# Substitutions in a minibinder against a helix-turn-helix regulator

The target was a helix-turn-helix transcriptional regulator from Staphylococcaceae, or possibly one domain of it: MPVKINNSKVKNLMLLKGLNNSELAKRCQISAAYTSQILNSKRLPSPKVAKKIAKILNVEIGDIFTIEIEEDSDNAKNKTTTITD

The starting design was a 94-residue minibinder: SVERIYRKKTKSYLIYIYYVKEDNNLMMIVKLKKKLSEKDKKEIKRIKRRVMRKFYKEKGLKKSKSGFSFLKPYGKDKNGNPKYMLVWFEEPKQ

Modelled complex:
């Protein structure tokens, strides 16, 4: 999964603002189940929900994500696969 | 789960486009190796548009009207300047 919620940062920001999962779900107008899935990195938030979380926590939207990509060394094989226009 | 549907590497950037199966949307991640020229910016936009159109046509889905993007630092170059990833989430439509 190349993009994940930064769980520790989000939970720390929620703690600093006195917000629990239920209050986050209410403010984002989403279910408790969806909130749990997001905070446990089981599901990515939609763009609308991601914007709401960032606004509620008063941070930039990139601050709530971690991004993990490894560069591949097999350029010829990947080039053939990715250049199929 | 996600599926990588496009990859291209140049001297200036590495671009990936992913299909996010749970939400039926696309995500684009561009690792920027150096400051992009206007030509590179145009090329990235053209690639995104082409891949999205082809993918949504093949899936029988309508393309989204909106999405959002952000920059996230991921390291520094030899000169100490920060390097960024451009991340783009597309809002899917059902």
């Amino acid at each position: 999964m190349p993009v994940k919620i930064n769980n520790s940062k989000v939970k720390n920001l929620m703690l600093l603002k006195g917000l629990n999962n239920s209050e986050l779900a209410k403010r984002c107008q989403i279910s408790a189940a969806y909130t749990s899935q997001i905070l446990n990195s089981k599901r990515l938030p939609s763009p609308k929900v991601a914007k709401k979380i960032a606004k509620i926590l008063n941070v930039e939207i990139g601050d709530i994500f971690t991004i993990e990509i490894e560069e591949d060394s097999d350029n010829a094989k990947n080039k053939t696969t990715t250049i199929t226009d | 789960s996600v599926e990588r549907i496009y990859r291209k590497k140049t001297k200036s950037y590495l671009i990936y486009i992913y299909y996010v199966k749970e939400d039926n949307n696309l995500m684009m991640i561009v690792k920027l190796k150096k400051k992009l020229s206007e030509k590179d910016k145009k090329e990235i936009k053209r690639i995104k548009r082409r891949v999205m159109r082809k993918f949504y046509k093949e899936k029988g889905l309508k393309k989204s009207k909106s999405g959002f993007s952000f920059l996230k630092p991921y390291g520094k170059d030899k000169n100490g300047n920060p390097k960024y990833m451009l991340v783009w989430f597309e809002e899917p439509k059902q």

In the starting model, the binder's strands covered a largely hydrophobic site that included target P2, V3, P47, I61, F65, I67 and I69. Salt bridges reached target R43, D72 and D85.

All structures and changes in binding were computed, not measured. Each mutant was made from, and compared with, the incumbent, the best design up to that point.

## F70L

F70L reduced predicted binding. On binder strand 4, F70 had rested against target I61, G62, F65 and I67, but the leucine mutant could not be placed reliably. Leucine is also hydrophobic, so this patch may need the ring's size or flat shape.

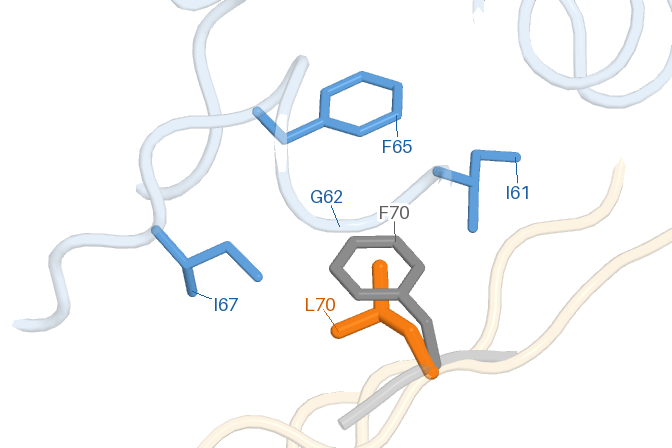
F70L, with the old side chain in gray, the new in orange, and target I61, G62, F65 and I67 in blue. Here and below, any dashes link polar atoms that lie close in one sampled model; the text counts only contacts that most of the models share.

## K8L

Predicted binding was essentially unchanged by K8L, which was not kept. Neither side chain at this strand 1 position touched the target consistently. Elsewhere, binder I29 lost contact with target I67 at no evident cost.

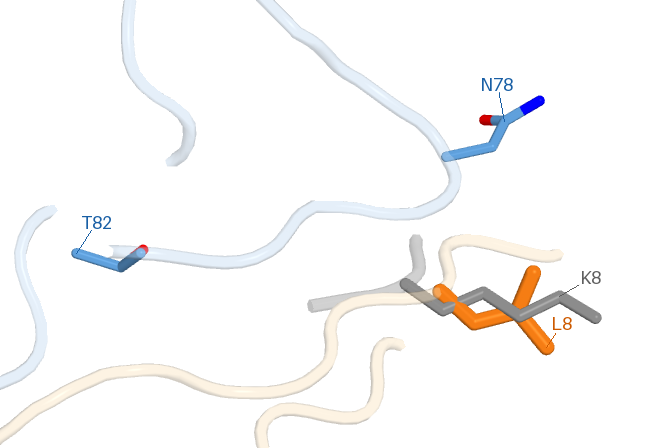
K8L with target N78 and T82.

## I29V

With I29V, predicted affinity decreased. I29, on binder strand 3, had contacted target P2, I67 and I69; with valine, the binder's placement was uncertain. Removing a single carbon probably left the side chain too short for this surface.

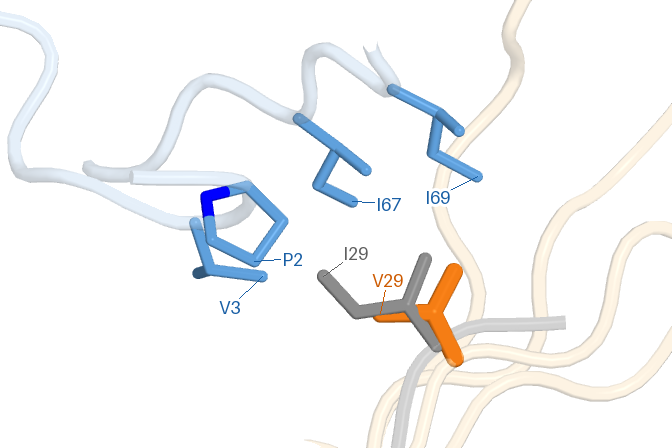
I29V with target P2, V3, I67 and I69.

## E91Q

E91Q increased predicted affinity and gave a new incumbent. The binder's loop glutamate had only grazed target P47, whereas glutamine settled against it. A neutral amide may be easier to accommodate beside a nonpolar proline ring than a carboxylate, which is costly to strip of water.

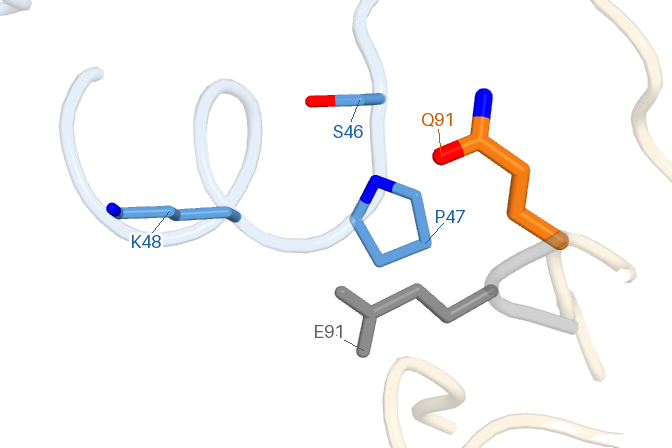
E91Q with target S46, P47 and K48.

## V20Y

The modelled interface improved with V20Y, which was carried forward. On binder strand 2, valine had reached only target M1. Tyrosine also contacted target P2 and L44 and hydrogen-bonded to the V3 backbone, suggesting that both ring and hydroxyl were useful. Binder I5 and Y6 gained hydrogen bonds to I83 and D85, respectively, in the target's C-terminal tail, although binder I29 and F68 lost some packing.

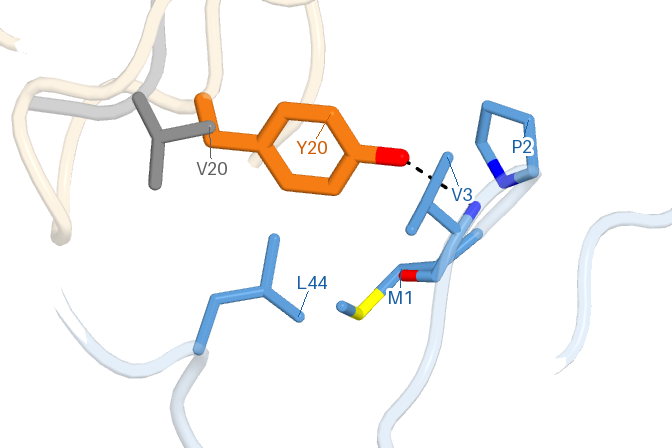
V20Y with target M1, P2, V3 and L44.

## Y16N and N25M

Together, Y16N and N25M made predicted binding much weaker. Binder position 16, on strand 2, lost its aromatic packing against target I69. Position 25, on strand 3, traded a hydrogen bond to the target's P45 backbone for contact with P2. The binder shifted and lost hydrogen bonds to the tail; either substitution could have been responsible.

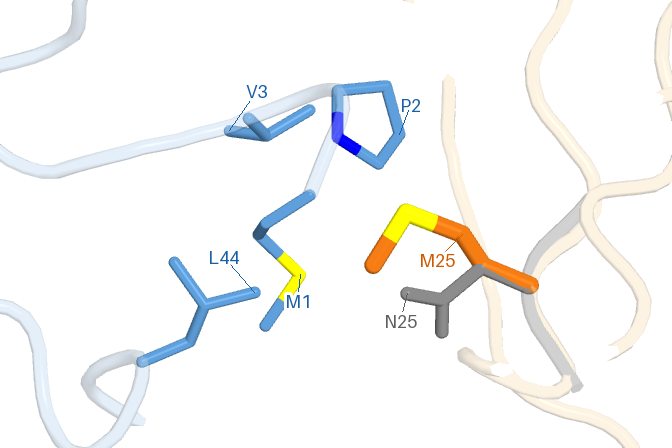
N25M with target M1, P2, V3 and L44, the old binder overlaid on the new pose.

## F68M

F68M left predicted affinity about the same, and the incumbent stayed. Methionine on binder strand 4 met target P47, K51 and I61, as phenylalanine had, so an aromatic ring seemed dispensable here. Elsewhere, some packing was gained and some tail contacts were lost.

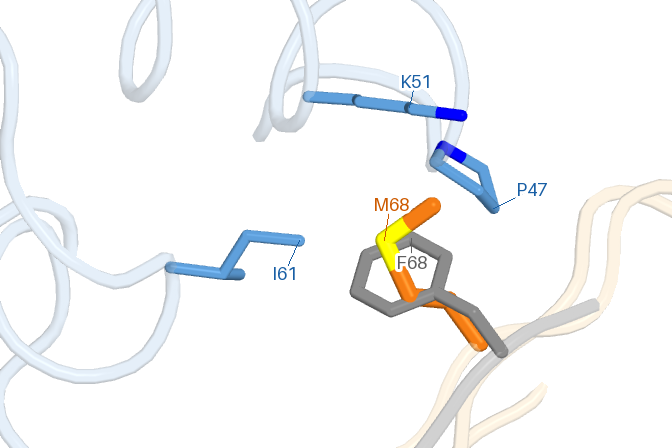
F68M with target P47, K51 and I61.

## N25I and Q91E

Predicted binding was stronger with N25I and Q91E, and both were adopted, undoing E91Q. Binder I25 replaced the hydrogen bond to target P45 with hydrophobic contact against L44. The restored binder E91 stayed against target P47, so that contact did not require an amide. Since glutamine had earlier been favored there, N25I was the likelier contributor, though it was not tested alone.

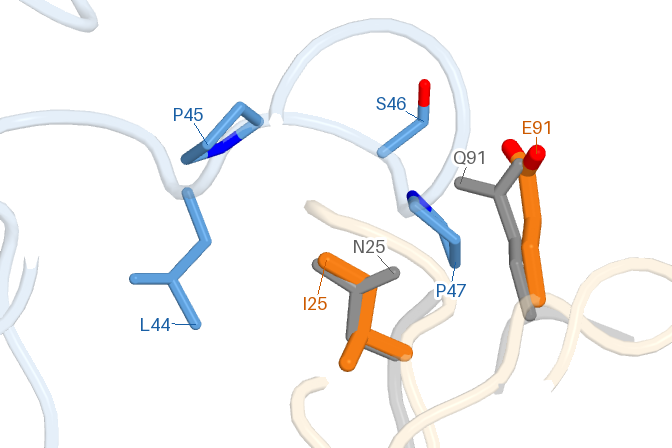
N25I and Q91E with target L44, P45, S46 and P47.

## I5V and F89M

I5V with F89M improved predicted binding, and both joined V20Y and N25I in the incumbent. Binder V5 kept the backbone hydrogen bond to target I83, while its packing moved from T82 to I83; neighboring binder R4 gained a hydrogen bond to target T82. On strand 5, binder M89 retained target P47 and F65 but lost S46 and A50. A better-seated tail might explain the gain, but the substitutions were not separated.

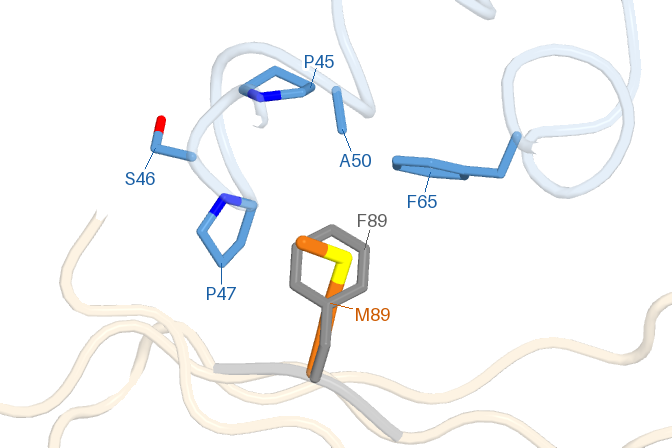
F89M with target P45, S46, P47, A50 and F65.

## I25V and E58H

The modelled interface deteriorated with I25V and E58H. The shorter binder V25 no longer reached target L44, and position 58, in the binder's helix, lost a marginal contact with target T82. Binder E3 and R4 also lost hydrogen bonds to the tail. The missing leucine contact was a plausible but unproven cause.

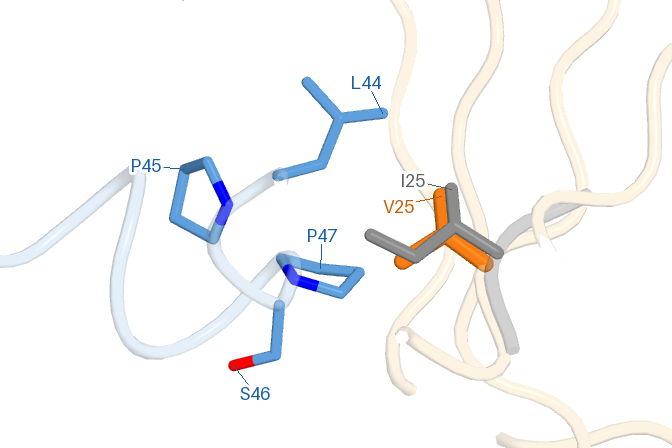
I25V with target L44, P45, S46 and P47.

## R4T and S66Q

Predicted affinity decreased sharply with R4T and S66Q. On strand 1, binder R4 had hydrogen-bonded to target A76, K79, T81 and T82, whereas threonine merely brushed T82. Arginine's length and multiple donors suit it to gathering a flexible chain. The binder's loop position 66 also lost contact with target P47, so both changes may have mattered.

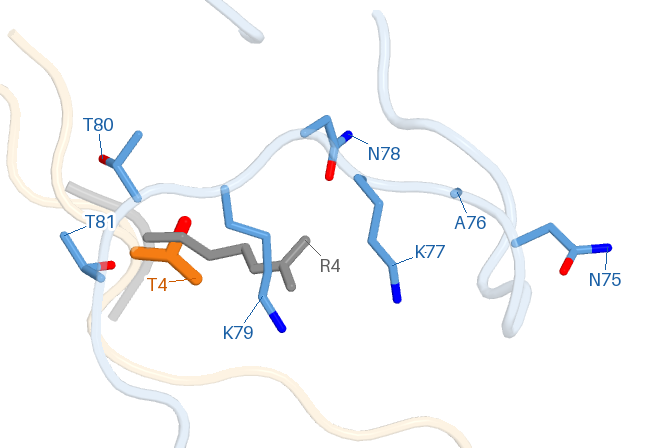
R4T with target residues N75 through T81.

## E22D and E90Q

E22D plus E90Q weakened predicted binding. Before and after, binder positions 22 (loop) and 90 (strand 5) only skimmed target R43 and P47, respectively. Binder E3 and R4 lost tail contacts while contacts formed elsewhere, but the substituted positions offered no clear explanation.

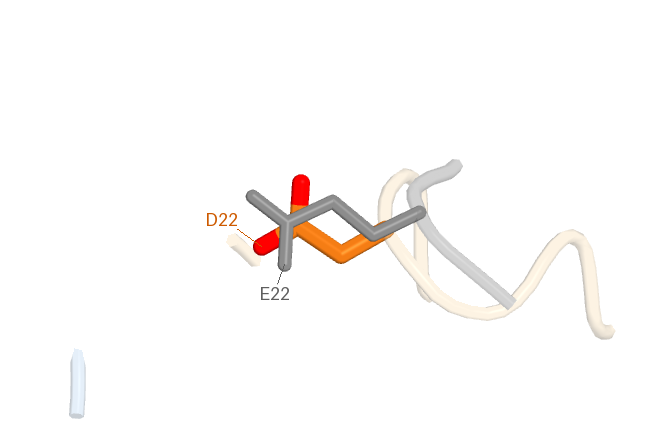
E22D, with no target residue near enough to draw.

## V5A

V5A was expected to reduce affinity. Alanine lost both the packing and the backbone hydrogen bond with target I83, and binder E3 and R4 lost hydrogen bonds too. Beta-branched residues such as valine and isoleucine favor extended strands, so the side chain may have helped align the backbone with the target's tail.

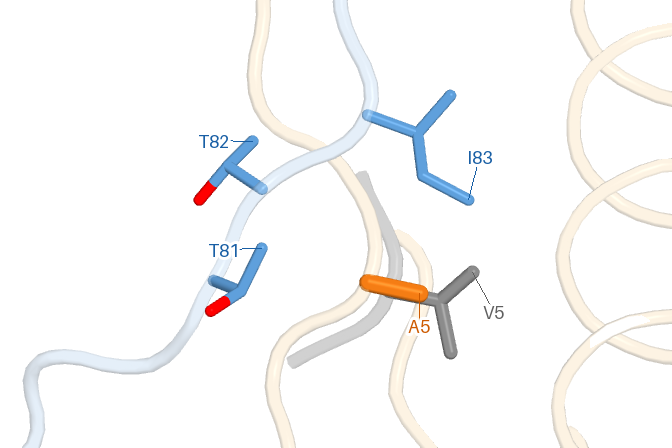
V5A with target T81, T82 and I83.

## R4E and K9N

Predicted binding was greatly reduced by R4E with K9N. Glutamate at binder position 4 lost arginine's hydrogen-bond network, and N9, on the same strand, lost lysine's salt bridges to target E71 and D72. Both substitutions made the strand less positive, which probably suited this acidic stretch of the target poorly.

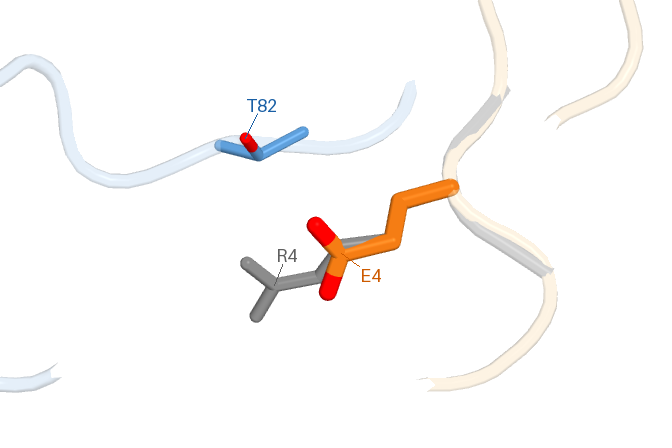
R4E with target T82, the old binder overlaid on the new pose.

## Y20T and I29V

Y20T and I29V together decreased predicted affinity. Binder T20 kept only target M1, binder V29 kept target I69 but lost I67, and the pose shifted. This agreed with the earlier single substitutions, which favored the larger side chain at each position.

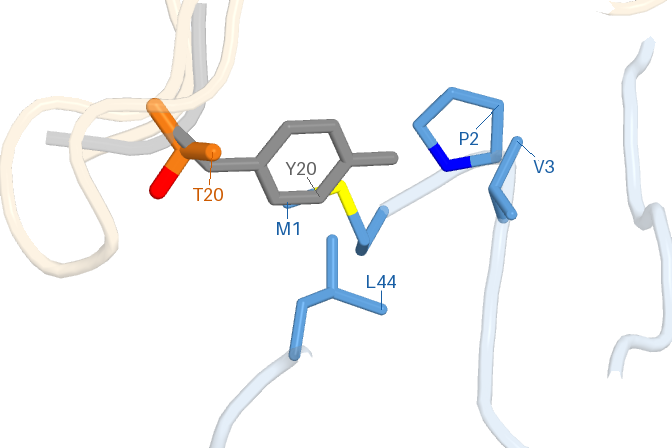
Y20T with target M1, P2, V3 and L44.

## R4K and L14N

With R4K and L14N, predicted binding was weaker. Binder K4 preserved the positive charge yet made no lasting target contact, hinting that arginine's guanidinium geometry mattered. However, binder position 14, on strand 2, also lost its packing against target E71, which confounded the comparison.

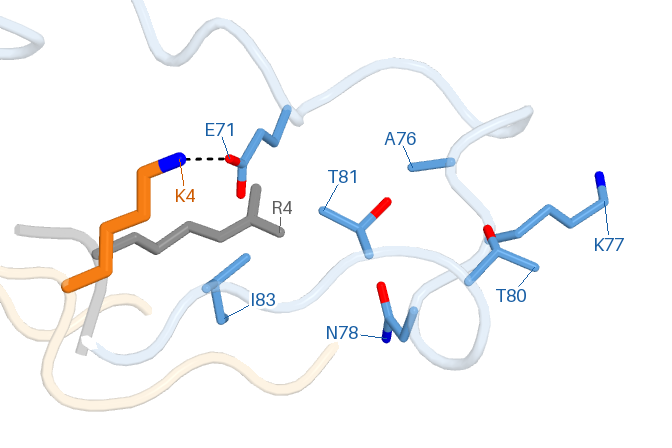
R4K with target residues including A76, K77, N78, T80 and T81.

## V5N and E58A

The pair V5N and E58A reduced predicted binding. Like alanine before it, asparagine at binder position 5 lost its hold on target I83, and binder R4 lost hydrogen bonds. Binder position 58 gave up only a faint contact with target T82, making V5N the likelier cause.

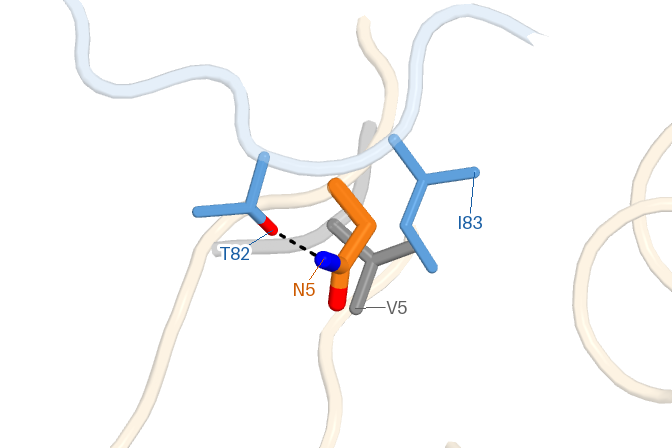
V5N with target T82 and I83.

## The overall best design

The best design carried I5V, V20Y, N25I and F89M, with a confidently modelled interface and far stronger predicted binding than the start: SVERVYRKKTKSYLIYIYYYKEDNILMMIVKLKKKLSEKDKKEIKRIKRRVMRKFYKEKGLKKSKSGFSFLKPYGKDKNGNPKYMLVWMEEPKQ

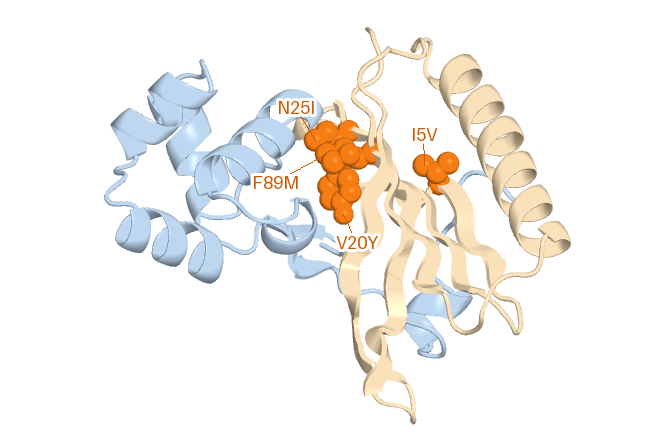
The final complex, with the target in pale blue, the binder in pale orange and side chains that differ from the start as orange spheres.

## What this target wants from a binder

The predictions favored substantial side chains over the hydrophobic site: binder F70 against target I61 and F65, binder I29 against target I67 and I69, and binder Y20 joining aromatic packing to a hydrogen bond with the target's V3 backbone. Isoleucine appeared to suit binder position 25, beside target L44. Near target P47, methionine was accommodated at binder positions 68 and 89.

They also favored a first binder strand that holds the target's tail, with arginine at position 4, a beta-branched hydrophobic residue at 5, and probably lysine at 9, facing target E71 and D72. The evidence for binder positions 4, 9, 25 and 89 came only from paired substitutions.

The models argued against shrinking binder residues 20, 29 or 70, or putting alanine or asparagine at 5. The largest predicted losses came from pairs that removed binder R4 or Y16, so both are best retained.